Researcher: A leucine on one of the target's strands meets two loops of the starting nanobody, offering both its side chain and its backbone. The target is an NAD(P)H-binding protein from Bacteroidota, possibly just one domain.

Target sequence: MKIVITGSLGNISKPLAEELIRKKHAVTIISSKAERHVAIEALGARVAIGTIQDAEFLTETFKGADIVYLMEA

Starting nanobody: QVQLQESGGGLVQAGGSLRLSCAASGNISSFIAMGWYRQAPGKERELVASIITAGITDYADSVKGRFTISRDNAKNTVYLQMNSLKPEDTAVYYCAAARNYIAYRGRPLPSGYDYWGQGTQVTVSS

A model of the two together, with the target as the first chain:
């Protein structure tokens, strides 16, 4: 499935992303911090740099997603 | 502790309009998502409208074009403008809010909502 989640690479978001990638899901991680790009890609996820306050960004990022899970950072 | 308080329900003639309000109170800063659900007698609770912090909205097909959800993020208040009301819209309307937002293929999941109001009755007479 295509799954979009928010998160830092903290205790909740990283283990979730790793498990979903291990199960062969296409994971996109939203981050407002561009410096996280490399770490997110190292997990095997796609990165989307932006904020959940930006409707145009979210609309584009959600396109084709099966599951969206927005969490408070 | 978060409390949701609905207001604006009542009795209205078919074709009329009502505006529902839902104010969040208690110890909150903001929610990612808020929405309206309704439950008619003998039916399951169903989504009416939802809105997330970015302003992206979703509506049940049965209300598209007639209902508008809006949100004042500074006040954590959500509104539901209901126009062209039909007897089929008769139900208890519940406000819901979530700190996290979970959706499947564009539709918010009811299990993703953490807080629910007590409901307000809307009755549309023929």
């Amino acid at each position: 499935m295509k799954i979009v989640i928010t998160g830092s690479l903290g205790n909740i978001s990283k283990p979730l992303a790793e498990e979903l990638i291990r199960k062969k899901h296409a994971v996109t991680i939203i981050s407002s911090k561009a410096e996280r790009h490399v770490a997110i890609e190292a997990l095997g996820a796609r990165v989307a740099i932006g904020t959940i306050q930006d409707a145009e960004f979210l609309t584009e990022t959600f396109k084709g997603a099966d599951i969206v899970y927005l969490m408070e950072a | 502790q978060v409390q949701l308080q609905e207001s604006g329900g009542g009795l209205v003639q078919a074709g009329g309009s009502l505006r529902l309000s839902c104010a969040a109170s208690g110890n909150i800063s903001s929610f990612i998502a808020m929405g309206w659900y309704r439950q008619a007698p003998g039916k399951e609770r169903e989504l009416v409208a939802s809105i997330i912090t970015a302003g992206i909205t979703d509506y049940a097909d049965s209300v598209k074009g007639r209902f508008t959800i809006s949100r004042d993020n500074a006040k954590n208040t959500v509104y539901l403008q209901m126009n062209s009301l039909k007897p089929e819209d008769t139900a208890v309307y519940y406000c819901a809010a979530a700190r996290n937002y979970i959706a499947y293929r564009g539709r918010p999941l009811p299990s993703g909502y953490d807080y629910w109001g007590q409901g307000t009755q809307v009755t549309v007479s023929s």

Numbering is sequential along each chain. How does the binder sit?

Modeller: All structures and binding effects here are predictions, not measurements. CDR3 runs along the target's D66 to M71, making backbone hydrogen bonds to D66, V68 and L70. CDR1 touches target L70 and M71, and CDR2 meets Q53 and the helix carrying A55 and L58. Each mutant is compared with the parent, the best design so far.

Researcher: In CDR3, binder R99 grazes target E72, and binder Y104 grazes D66 and I67. What does R99L+Y104S do to binding?

Modeller: Predicted binding becomes weaker, so the parent stays. The mutant has no reliable placement on the target. Losing a positive charge near E72 or the tyrosine's bulk could matter, but the effects cannot be separated.

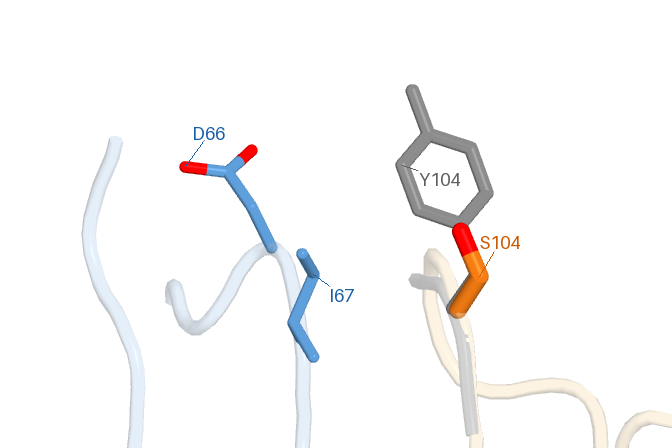
Y104S beside target D66 and I67, with the old side chain gray, the new one orange and target residues blue. Each close-up shows one of several predicted models, with close polar atoms joined by dashes; a bond that most other predictions lack is treated as absent in the text.

Researcher: Binder T53 in CDR2 brushes target I52 and Q53. In CDR3, Y101 contacts target V68 and L70, I102 rests on Y69, and A103 hydrogen-bonds to V68. Does T53V+Y101G+I102F+A103L outperform the parent?

Modeller: Yes, it is predicted to, and it becomes the parent. Binder V53 presses on target I52, F102 covers I67 and Y69, and L103 reaches F62, V68 and L70. G101 keeps only the backbone bond to L70, while the binder's own I52 now meets that leucine. Better hydrophobic packing is a plausible reason, though no single mutation can take the credit.

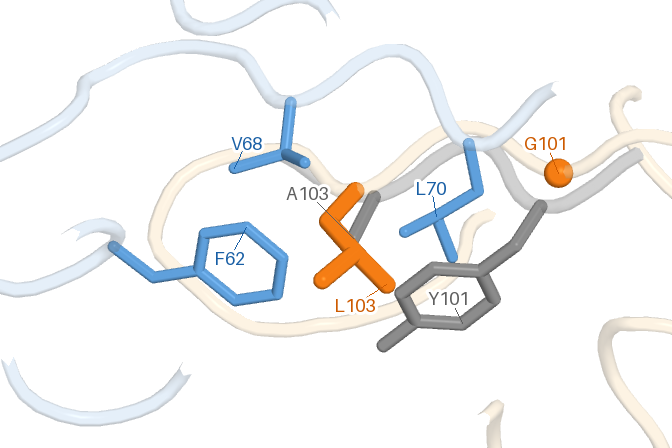
A103L and Y101G with target F62, V68 and L70.

Researcher: Binder L103 now lies against target F62, V68 and L70. How does L103N alter recognition?

Modeller: Predicted recognition worsens sharply, with no dependable binding arrangement. Asparagine is near leucine in size, but burying its amide among nonpolar side chains probably costs hydrogen bonds to water that nothing replaces.

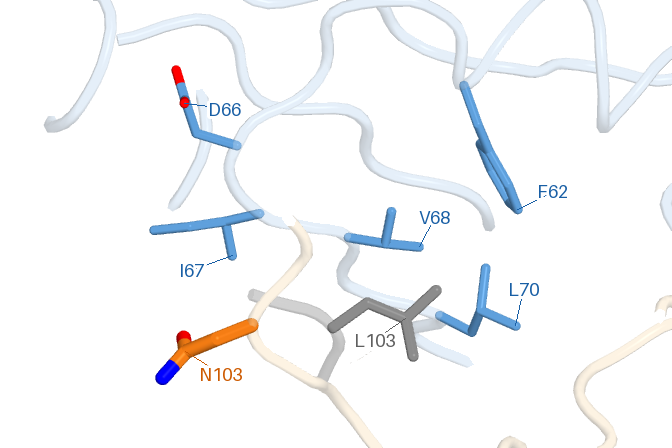
L103N with target F62, D66, I67, V68 and L70.

Researcher: Binder I52 shares target L70 with L103. Summarise the binding consequence of I52L+L103I.

Modeller: Reduced binding is predicted. Binder I103 keeps the leucine's partners and Y104 gains target I67, but L52 only skims L70. Binder I32, A54 and I56 lose target M71, Q53 and L58, respectively. Moving the side-chain branches may disturb the fit, though either mutation could be responsible.

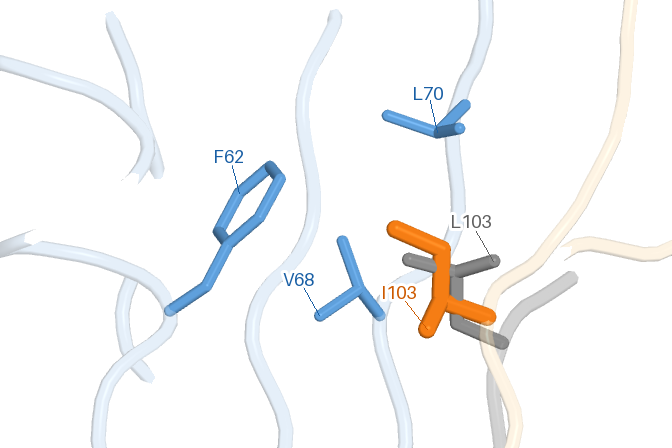
L103I with target F62, V68 and L70.

Researcher: Does L103E, replacing that same leucine against target F62, V68 and L70, lose or gain affinity?

Modeller: It loses a great deal of predicted affinity, and its position on the target is uncertain. A carboxylate likely pays heavily for leaving water to enter a patch with no countercharge.

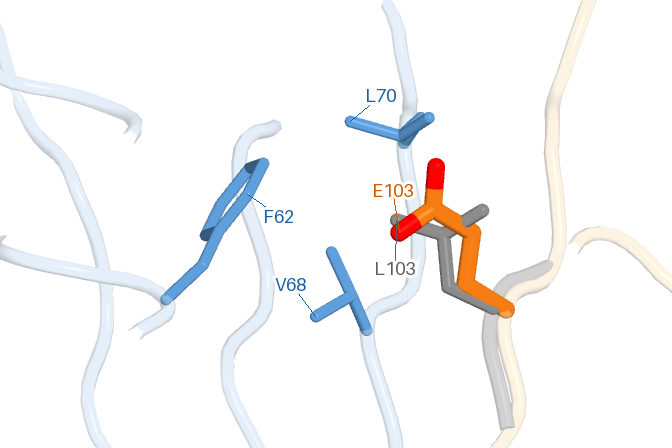
L103E with target F62, V68 and L70.

Researcher: What consequence does L103F have at that patch?

Modeller: Predicted binding is about unchanged, and leucine stays. Binder F103 keeps all three partners and the backbone bond. Binder N100 gains target Y69, while I32 loses M71 and I52 loses L70. The patch seems to accept a larger hydrophobic group without rewarding it.

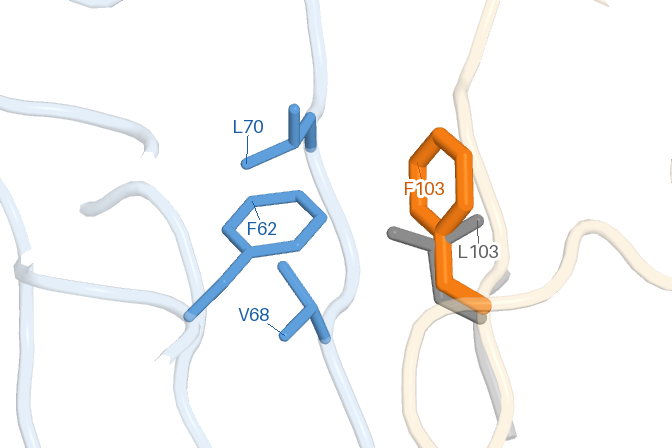
L103F with target F62, V68 and L70.

Researcher: Binder I56 contacts target A55 and L58, G101 bonds to L70's backbone, Y104 brushes D66 and I67, and R105 makes a backbone bond and salt bridge with D66. Does I56V+G101L+Y104R+R105K beat the parent?

Modeller: No, it is predicted to underperform. Binder L101 reaches target F62 and L70, but binder I52 and L103 both lose L70. The shorter V56 misses target L58, R104 only grazes D66, and K105 keeps the backbone bond without the salt bridge. Together these losses may outweigh the new packing.

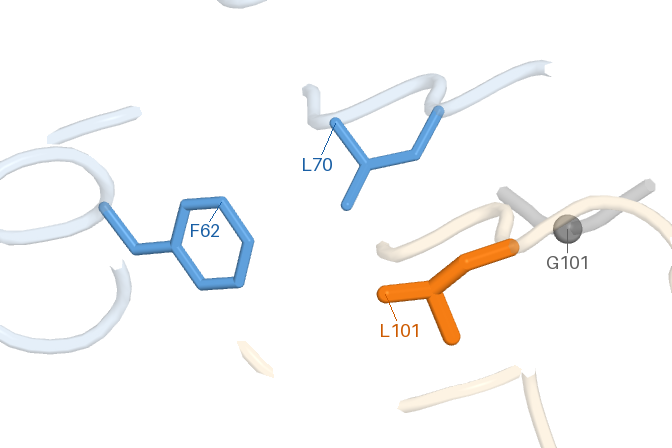
G101L with target F62 and L70.

Researcher: Binder F102 covers target I67 and Y69. How does F102G change recognition?

Modeller: It becomes much worse in the prediction. The glycine merely skims target V68, and binder I32 loses M71. Neighbouring side chains on a strand point opposite ways, so removing the ring likely uncovers the face opposite L103's patch. Glycine may also loosen CDR3.

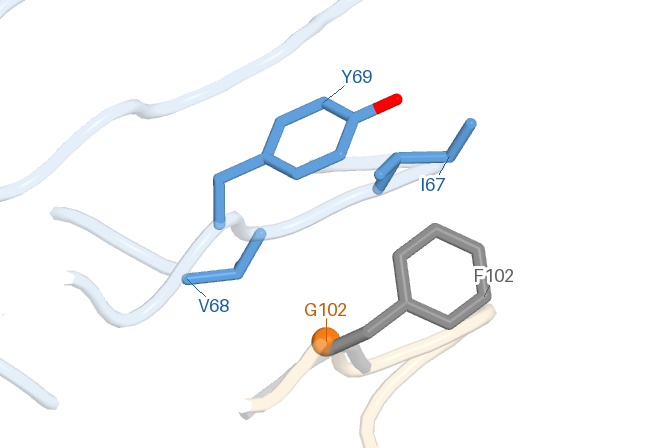
F102G with target I67, V68 and Y69.

Researcher: Binder I32 in CDR1 touches target L70 and M71, and N100 in CDR3 touches M71. Sum up I32L+N100A.

Modeller: Enhanced binding is predicted, and both mutations carry forward. Binder L32 keeps L70 and M71 and adds E72, while A100 lies only lightly against the target. Leucine's shape may fit better, or removing a polar amide beside M71 may help.

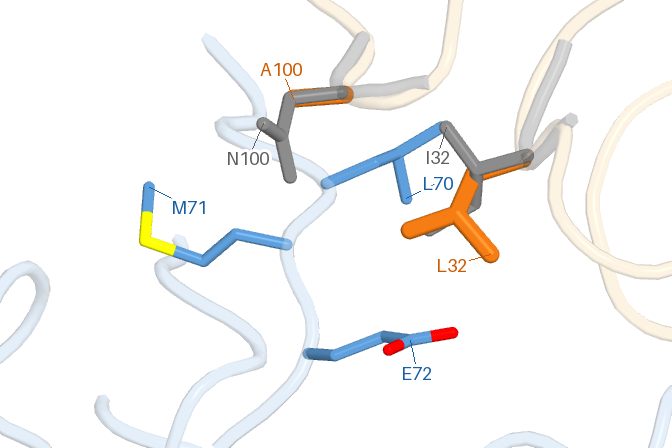
I32L and N100A with target L70, M71 and E72.

Researcher: Binder G101 offers just its backbone bond to target L70. Does G101M lose or gain affinity?

Modeller: It gains predicted affinity and becomes the parent. The bond persists, no steady side-chain contact appears, and binder R105 loses its salt bridge to target D66. The contacts do not explain the gain, but replacing glycine might steady the strand.

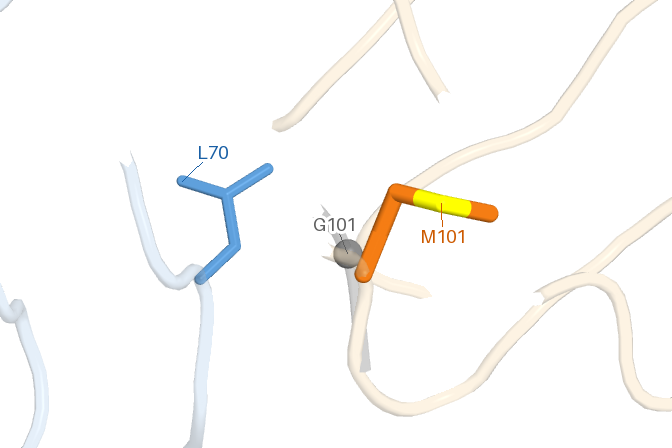
G101M with target L70.

Researcher: Binder A33 in CDR1 has no lasting target contact. What does A33S do to binding?

Modeller: Binding is expected to weaken. The serine also stays off the target, yet binder M101 now meets target F62 and L70, while binder I52 and L103 lose L70. The hydroxyl may act indirectly, by shifting the binder's own packing.

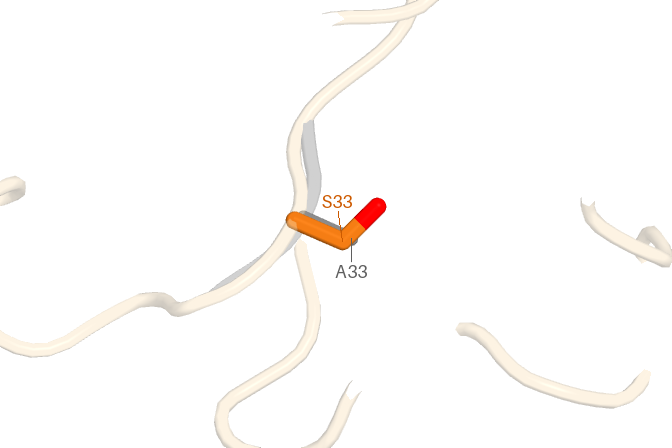
A33S, with no target residue close enough to draw.

Researcher: Binder Y104 only brushes target D66 and I67. Does Y104F outperform the parent?

Modeller: No, they are predicted to perform alike, so tyrosine remains. Phenylalanine makes the same faint contacts, suggesting that the hydroxyl contributes little.

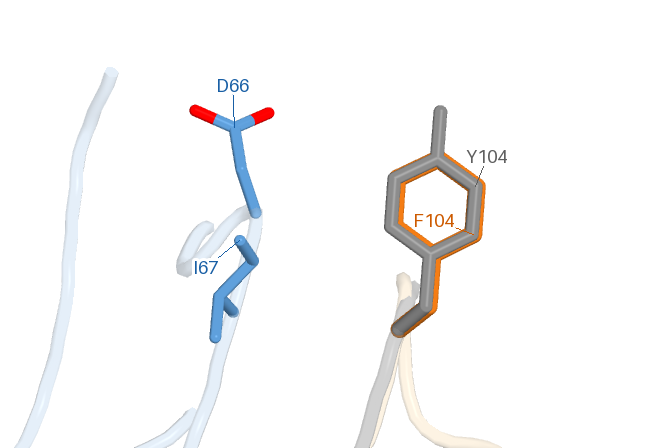
Y104F with target D66 and I67.

Researcher: Further along CDR3, binder L109 makes no steady contact with the target. How does L109P affect recognition?

Modeller: Predicted recognition is essentially unchanged, and the parent stays. Proline also remains clear of the target, and the loop apparently tolerates its rigidity.

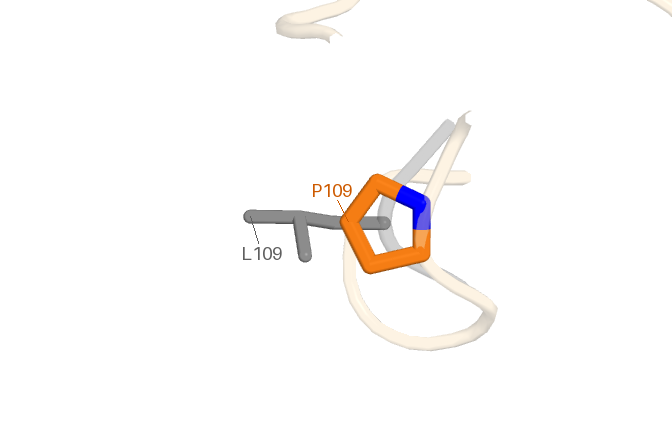
L109P, with no target residue near enough to show.

Researcher: Binder V53 contacts target I52, I56 contacts A55 and L58, A100 grazes L70 and M71, and R105 bonds to D66's backbone. Summarise V53D+I56V+A100V+R105G.

Modeller: Predicted binding is greatly reduced, and no trustworthy complex emerges. A charge against the target's nonpolar I52 is one suspect. Shortening binder I56, enlarging A100 or making the CDR3 backbone more flexible could also contribute.

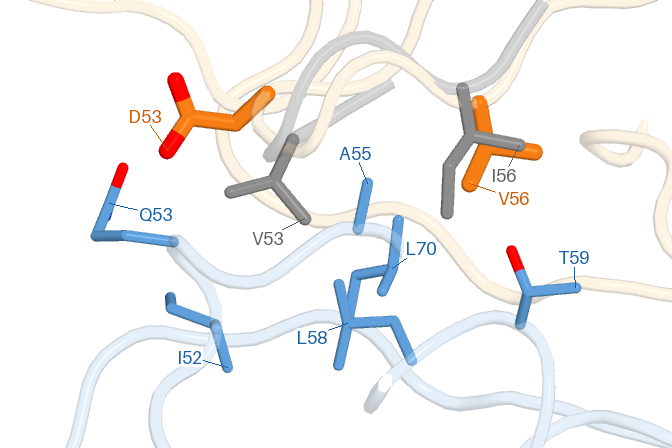
V53D and I56V laid onto the parent's pose, with target I52, Q53, A55, L58, T59 and L70.

Researcher: Binder A54 in CDR2 rests on target Q53 and A55. Does A54P lose or gain affinity?

Modeller: It loses predicted affinity. Proline keeps those partners and adds target I52, D54 and L58, while binder F102 loses I67. The ring may crowd the site or strain CDR2, so a wider contact need not be a better fit.

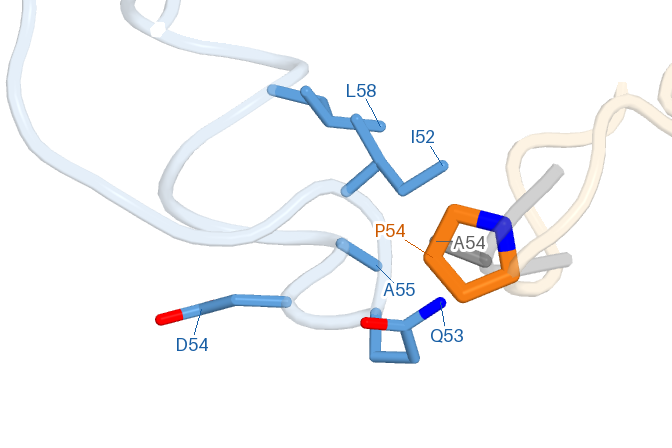
A54P with target I52, Q53, D54, A55 and L58.

Researcher: Binder M101 holds target L70 through the backbone alone. What consequence does M101T have?

Modeller: Predicted binding becomes stronger, and threonine is kept. It retains the hydrogen bond and adds side-chain packing against L70, although binder F102 loses target I67. Short, beta-branched threonine favors strands and may fit without displacing its neighbours.

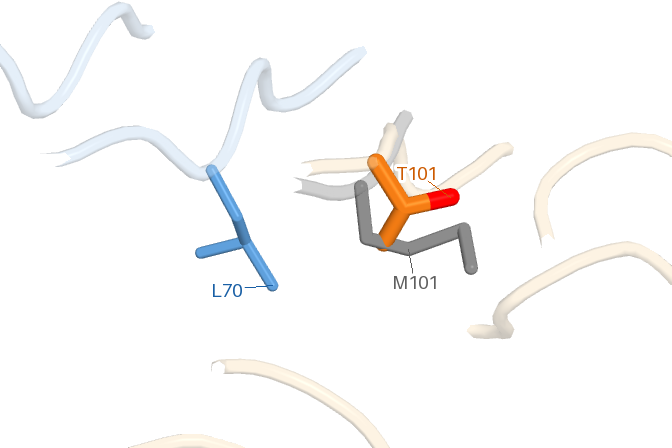
M101T with target L70.

Researcher: Which design is best overall?

Modeller: The one carrying I32L+T53V+N100A+Y101T+I102F+A103L. It is predicted to bind far better than the start, with a confidently modelled interface that includes the salt bridge from binder R105 to target D66.

Final nanobody: QVQLQESGGGLVQAGGSLRLSCAASGNISSFLAMGWYRQAPGKERELVASIIVAGITDYADSVKGRFTISRDNAKNTVYLQMNSLKPEDTAVYYCAAARATFLYRGRPLPSGYDYWGQGTQVTVSS

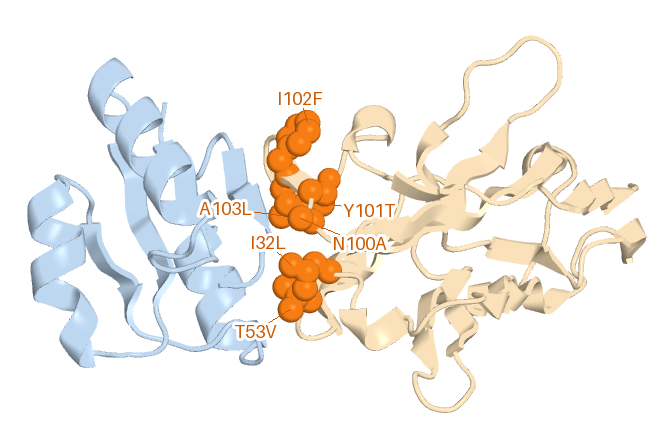
The whole final complex, with the target pale blue, the binder pale orange and side chains that differ from the start as orange spheres.

Researcher: What does this target want from a binder?

Modeller: The predictions favor a CDR3 strand whose positions 101, 103 and 105 hydrogen-bond to the backbone of target L70, V68 and D66. Binder 103 needs a hydrophobic side chain, leucine or phenylalanine, against target F62, V68 and L70. Position 102 favors a bulky nonpolar group over target Y69, and threonine does best of the residues tried at 101.

Around that strand, binder L32 and A100 cover target M71, I52 meets L70, V53 meets the target's I52, and A54 and I56 rest against the helix, though most of these were changed only in combination. Arginine at 105 complements target D66, but its salt bridge seems dispensable. The predictions argue most strongly against asparagine or glutamate at binder 103 and glycine at 102, and also against proline at 54 and serine at 33.